The target is a SET domain-containing protein.

Target sequence: MPELRVDSSPIAGRGLFAVESLPAGTVVLRPEAPVHETGPVNHACDPNLGWAGDALVALRDVAAGEELVVDYAMSTADPDWFLRCHCPSYRCRQMVEGTDWRIPQLQARYAGHWAPEVQRLVDSG

Starting minibinder sequence: GAIDRLVELLREIKANNGEATEEQMREIFQLKKQLSPEQKERFIFVMAGIRHDKMSPDEAEAILRQ

Modelled complex:
Amino acid sequence: MPELRVDSSPIAGRGLFAVESLPAGTVVLRPEAPVHETGPVNHACDPNLGWAGDALVALRDVAAGEELVVDYAMSTADPDWFLRCHCPSYRCRQMVEGTDWRIPQLQARYAGHWAPEVQRLVDSG
Amino acid sequence: GAIDRLVELLREIKANNGEATEEQMREIFQLKKQLSPEQKERFIFVMAGIRHDKMSPDEAEAILRQ
Repeated sequence: MPELRVDSSPIAGRGLFAVESLPAGTVVLRPEAPVHETGPVNHACDPNLGWAGDALVALRDVAAGEELVVDYAMSTADPDWFLRCHCPSYRCRQMVEGTDWRIPQLQARYAGHWAPEVQRLVDSG
Repeated sequence: GAIDRLVELLREIKANNGEATEEQMREIFQLKKQLSPEQKERFIFVMAGIRHDKMSPDEAEAILRQ
């Protein structure tokens, strides 16, 4: 497991940061509670983490000191949940919803990186 | 219908420098439940265009009604 740091985040409150650079594919953590409820990994619509089974892995090379972020839509399917997002990415959806897994562009972009519960929905639906 | 009301909300948001209020976001959330996945994709696109001053409300309406 790589060394990580919780610190102040420009995204929201506290965030999780890489202490050292991380190659693509690095297993970063295995959350035991829903990330959208418990943090400390913040949401971004252009994430650098995705799911591989129950683990969050780096989707690309991550620089030392870079904030680790995940798209919360990859791991929640609650149709009554949403999050307002202000991330600077041109991909910012402004509203992130528990039904976002149904959006075709996201299904393509996040192929292979959905958390298991959501992957089952993507596969069946 | 949902598209008509969403267009009204986009015009209000544009008039407010691309900034939606919390009440507007909650209303958008409920209206989006009535949209197909393809309509949701179009709404994400036009809402970004309105926020970043790259699209007029008339252009957004035309896209949403495709």

All structures and outcomes described here are computed, and none is measured in the laboratory.

## Variant 1

The binder bearing A20->G + A48->Y is predicted to engage the target far less tightly than the reference (the best design so far, here the starting one). In the reference, the backbone of binder loop residue A20 hydrogen-bonds to target R84, while A48 in helix 3 grazes target Q94. Glycine may loosen the loop and tyrosine may crowd the interface, but the variant has no reliable pose to check this against.

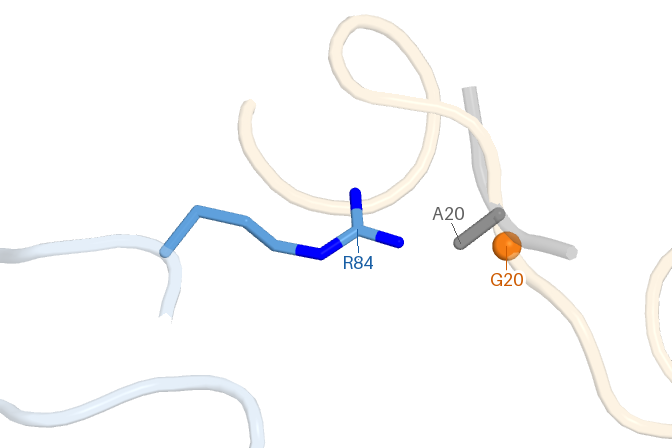
A20->G near target R84, with the old side chain gray, the new one orange and target residues blue, as in all close-ups. Dashes in these pictures mark polar contacts in a single prediction; some don't hold up in repeat predictions, and the text doesn't count them.

## Variant 2

F29->H + E41->Q is likely beneficial for binding, and both edits are carried forward. In helix 2, F29 lies against target D80, W81, F82, M95 and E97. Histidine keeps the last three contacts and adds hydrogen bonds to E97 and the P79 backbone, so a polar ring plausibly suits this partly acidic patch. In helix 3, Q41 retains the glutamate's hydrogen bond to the target Q105 backbone. Neither edit's share is isolated.

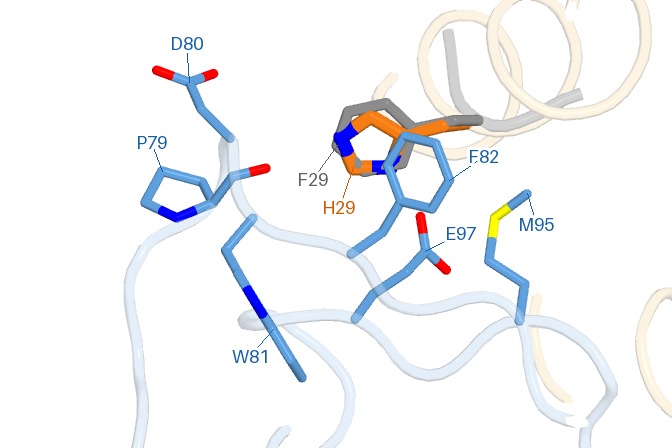
F29->H with target P79, D80, W81, F82, M95 and E97.

## Variant 3

For R51->H + K54->E, we expect stronger binding than the reference's, and the pair is retained. At helix 3 position 51, histidine preserves the arginine's packing on target Q94 and adds a hydrogen bond to it. Loop position 54 has no lasting target contact with either side chain. The new bond may explain the gain, though the reduced positive charge could also matter.

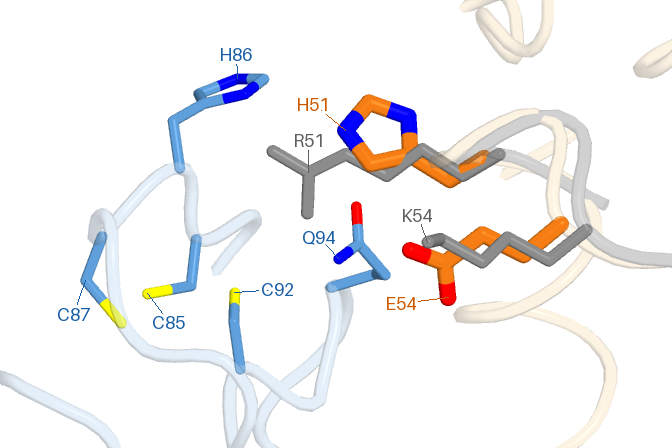
R51->H + K54->E with target C85, H86, C87, C92 and Q94.

## Variant 4

K40->L + I44->V is a predicted improvement and joins the reference. On helix 3, leucine gives up the lysine's hydrogen bond to target T99 but keeps its contact with I103, a natural nonpolar partner. The smaller V44 still rests on target R93. Binder K33, L35 and P37 gain contacts with target P79, R102 and P104, respectively, suggesting a better overall fit.

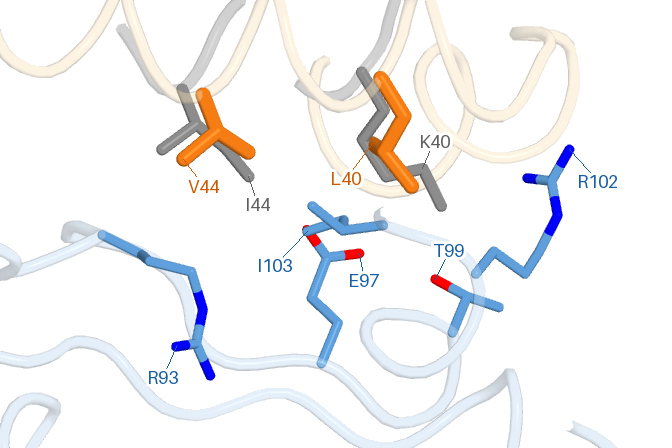
K40->L + I44->V with target R93, E97, T99, R102 and I103.

## Variant 5

The binder bearing K32->Q + Q41->M is modelled to bind much less tightly than the reference. Glutamine cannot reproduce the salt bridge from helix 2 residue K32 to target E97, and methionine lacks the amide that suits Q41 to bonding with the target Q105 backbone. Either loss could matter, but no dependable pose emerges.

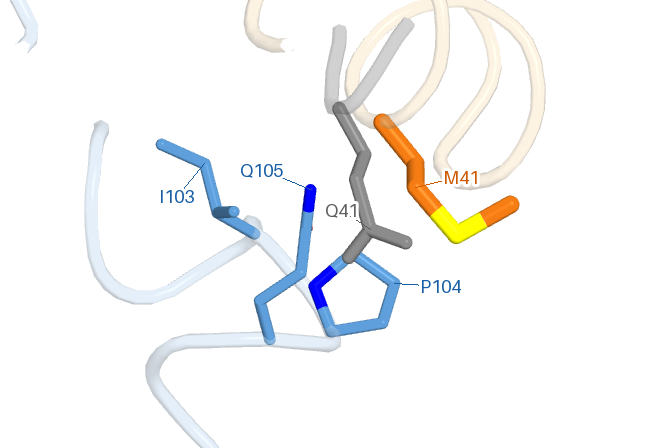
Q41->M with target I103, P104 and Q105.

## Variant 6

H29->F + M47->Q is likely detrimental to binding. The restored phenylalanine packs broadly but cannot make the histidine's hydrogen bonds to target P79 and E97. In helix 3, position 47 trades a nonpolar contact with target M95 for one with Q94, and binder R26 loses target F82. Both edits may contribute.

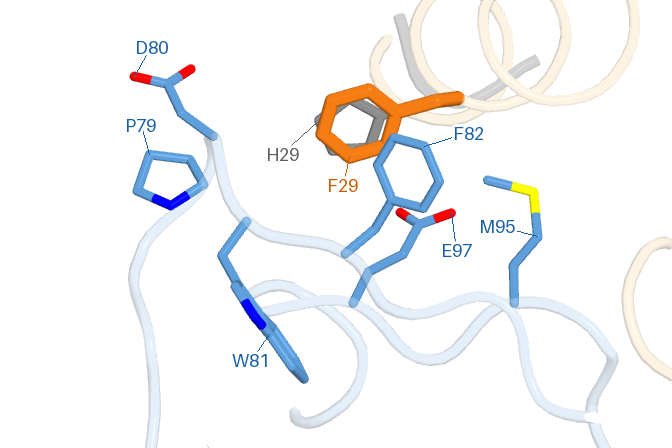
H29->F with target P79, D80, W81, F82, M95 and E97.

## Variant 7

For H29->E + H51->Y, we expect far weaker binding than the reference's. Glutamate would place a negative charge near target D80 and E97, while tyrosine enlarges the ring lying on target Q94. Repulsion and crowding are only possible explanations, since the complex cannot be modelled with confidence.

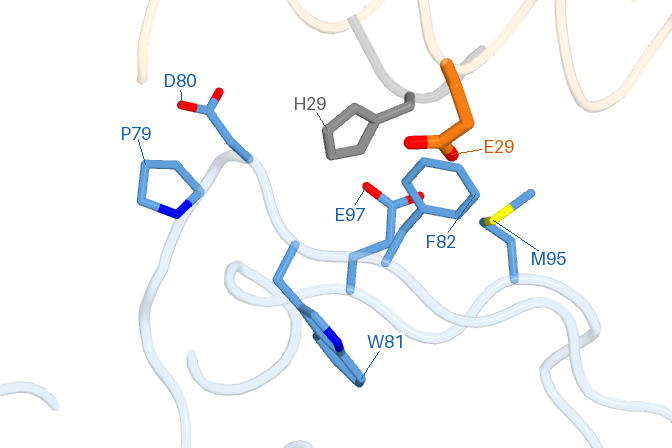
H29->E with target P79, D80, W81, F82, M95 and E97.

## Variant 8

L40->A + H52->M is a computed setback for binding. Alanine scarcely reaches target I103, on which leucine packs. In helix 3, H52 only brushes target Q94, and methionine finds no stable partner. The lost nonpolar packing at position 40 seems the likelier cause.

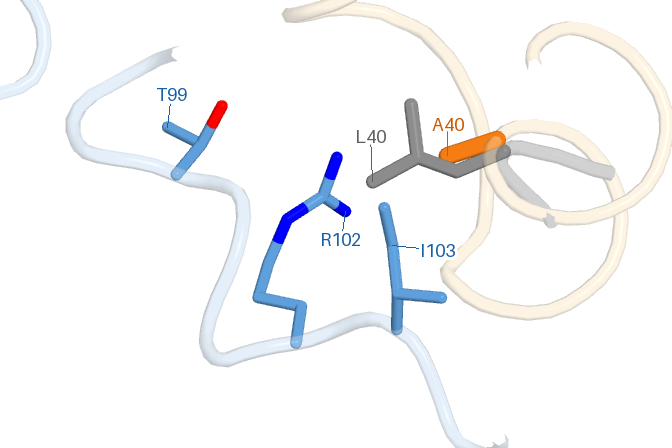
L40->A with target T99, R102 and I103.

## Variant 9

The binder bearing Q41->Y + V44->W is predicted to engage the target less tightly than the reference. Tryptophan extends the valine's contact with target R93 to R91, I103 and L106. Tyrosine stays against target I103 and Q105 but loses P104 and the hydrogen bond to the Q105 backbone. The added aromatic packing apparently does not make up for these losses.

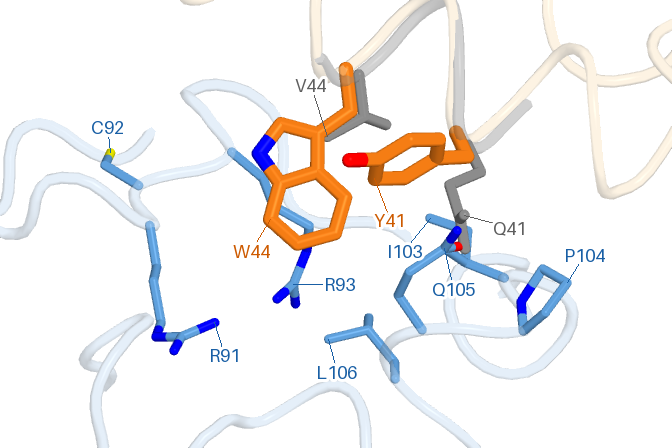
Q41->Y + V44->W with target R91, C92, R93, I103, P104, Q105 and L106.

## Variant 10

H52->R is likely beneficial for binding and is carried forward. Where histidine only skims target Q94, the longer arginine packs against target Y90 and hydrogen-bonds to both its side chain and its backbone. The gain belongs to this single edit, probably through arginine's reach and multiple donors. In the new reference, binder E54 also packs on and hydrogen-bonds to Y90.

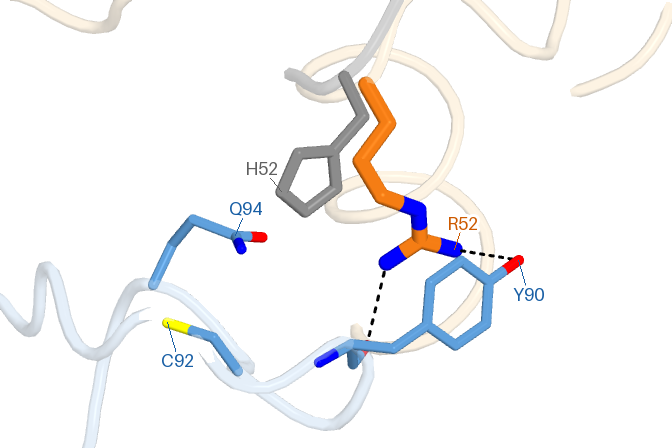
H52->R with target Y90, C92 and Q94.

## Variant 11

For H29->F + H51->K, we expect weaker binding than the reference's. Phenylalanine again exchanges the hydrogen bonds to target P79 and E97 for wider packing, while lysine, like H51, lies on target Q94. Binder E19 loses its salt bridge to target R84, and binder M47 shifts from target M95 to Q94. The repeated decline with F29 supports histidine here, although both variants carry a second edit.

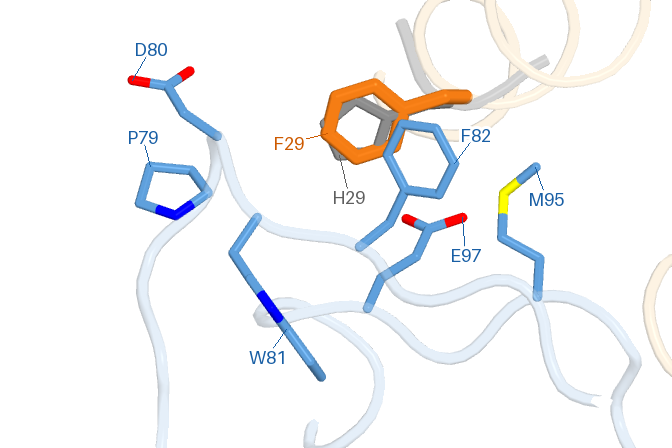
H29->F with target P79, D80, W81, F82, M95 and E97.

## Variant 12

K33->A + E54->P is a large predicted setback. In helix 2, K33 forms a salt bridge with target D80, packs on P79 and hydrogen-bonds to its backbone; alanine does none of this. Proline removes the contacts of E54 with target Y90, and binder R52 swaps its bond to the Y90 backbone for one to the target C87 backbone. Disrupting two polar anchors at once may explain the size of the drop.

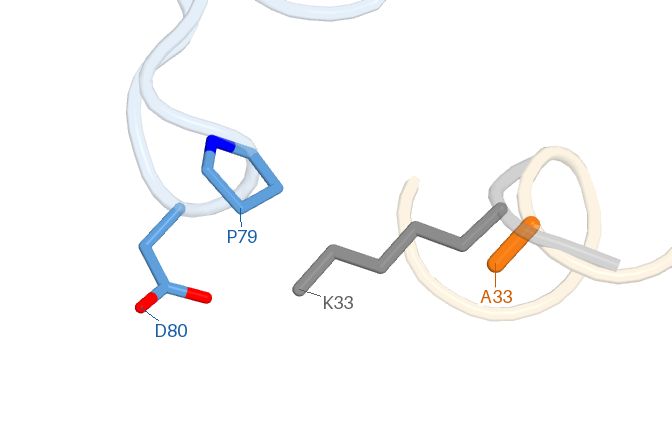
K33->A with target P79 and D80.

## Variant 13

The binder bearing E22->H + R52->S is modelled to bind far less tightly than the reference. In helix 2, E22 has only a marginal contact with target R84, and histidine has no steady one. Serine appears too short for target Y90: the arginine's contacts vanish, along with the hydrogen bond from binder E54. This loss at Y90 is the more probable cause.

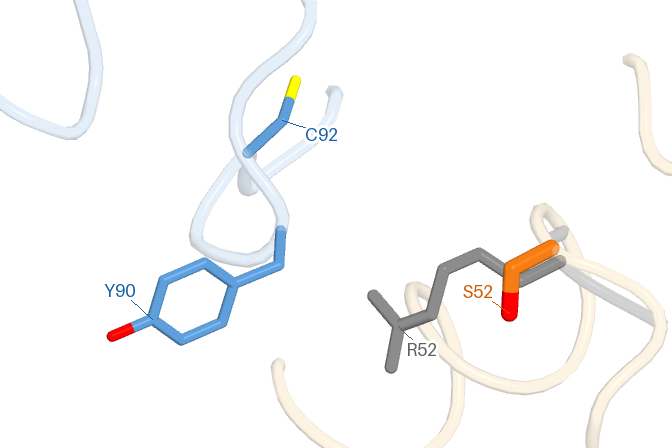
R52->S with target Y90 and C92.

## Variant 14

L35->K + E54->D is likely detrimental to binding. Loop position 35 hydrogen-bonds to target R102 through its own backbone, and lysine preserves that bond. Aspartate keeps the charge of E54 but, being one carbon shorter, loses the hydrogen bond to target Y90 and hardly contacts it. Reach therefore seems to matter at position 54.

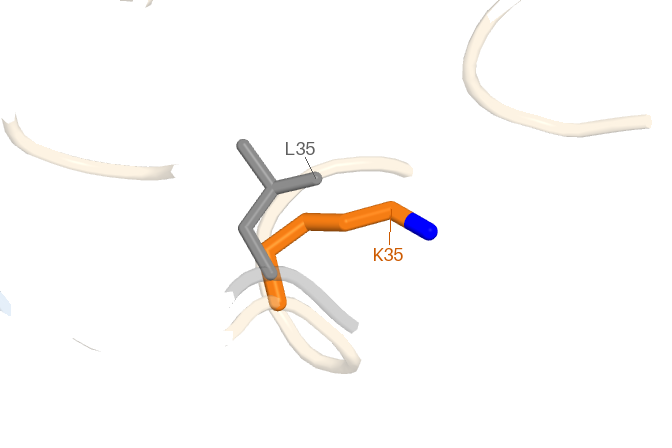
L35->K, with no target residue close enough to be drawn.

## Variant 15

For L40->N + V44->Q, we expect much weaker binding than the reference's. Asparagine loses the leucine's contact with target I103, and glutamine only grazes R93 and I103. Binder L35, P37 and Q41 also lose contacts with target R102, P104 and I103, respectively. Replacing both nonpolar side chains with amides appears to unseat this end of helix 3.

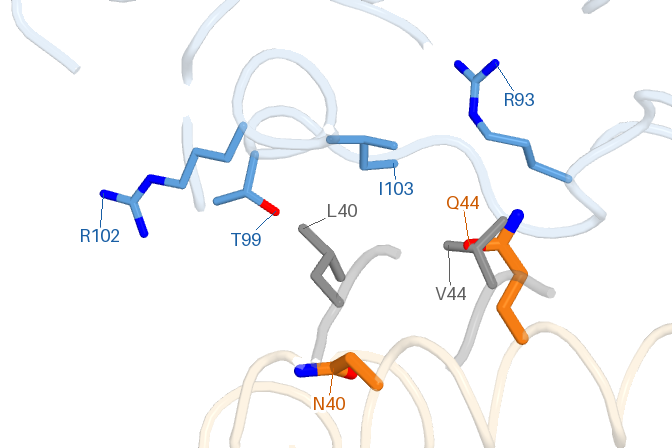
L40->N + V44->Q with target R93, T99, R102 and I103.

## Variant 16

Q41->R, on its own, is a large computed setback. Arginine still packs on target P104 and Q105 but loses I103. The hydrogen bond to the target Q105 backbone gives way to one made through the binder's own backbone. Binder V44 moves from target R93 to I103, and binder P37 loses target P104. The long, charged side chain seems to disturb its neighbors' fit, despite new contacts from binder K32 and L40 to target R102.

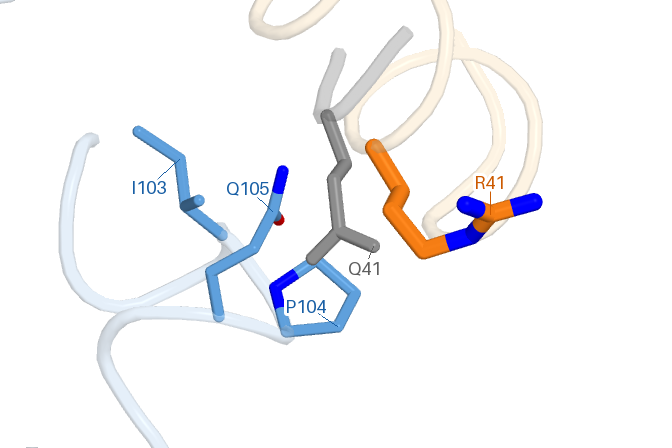
Q41->R with target I103, P104 and Q105.

## Final design

The best design is variant 10, carrying F29->H + K40->L + E41->Q + I44->V + R51->H + H52->R + K54->E. Its interface is confidently modelled, and it is predicted to bind far better than the starting design.

Final sequence: GAIDRLVELLREIKANNGEATEEQMREIHQLKKQLSPEQLQRFVFVMAGIHRDEMSPDEAEAILRQ

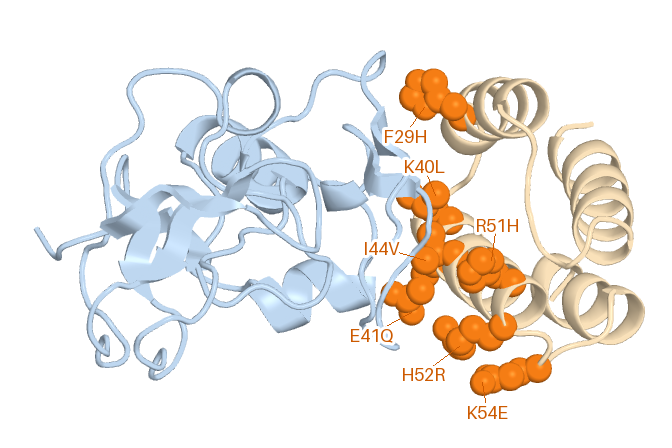
The whole final complex, with the target pale blue, the binder pale orange and side chains that differ from the start as orange spheres.

## What the target favors

Along binder helix 2, the predictions favor hydrogen-bonding and basic side chains facing the target's acidic patch: H29 for P79 and E97, K32 for E97, and K33 for D80. Binder M25, I28 and M47 supply nonpolar packing on target M95, while E19 and the A20 backbone hold target R84.

On helix 3, they favor aliphatic L40 and V44 against target I103 and R93, with a neutral amide, Q41, bonding to the target Q105 backbone. Binder H51 rests on target Q94, and target Y90 is best served by long polar side chains, binder R52 and E54.

The predictions disfavor phenylalanine or glutamate at binder position 29, removing the charge at 32 or 33, alanine or asparagine at 40, tryptophan or glutamine at 44, methionine, tyrosine or arginine at 41, and short side chains at 52 or 54. Only H52->R and Q41->R are tested singly, so the other preferences are inferred from paired edits and modelled contacts.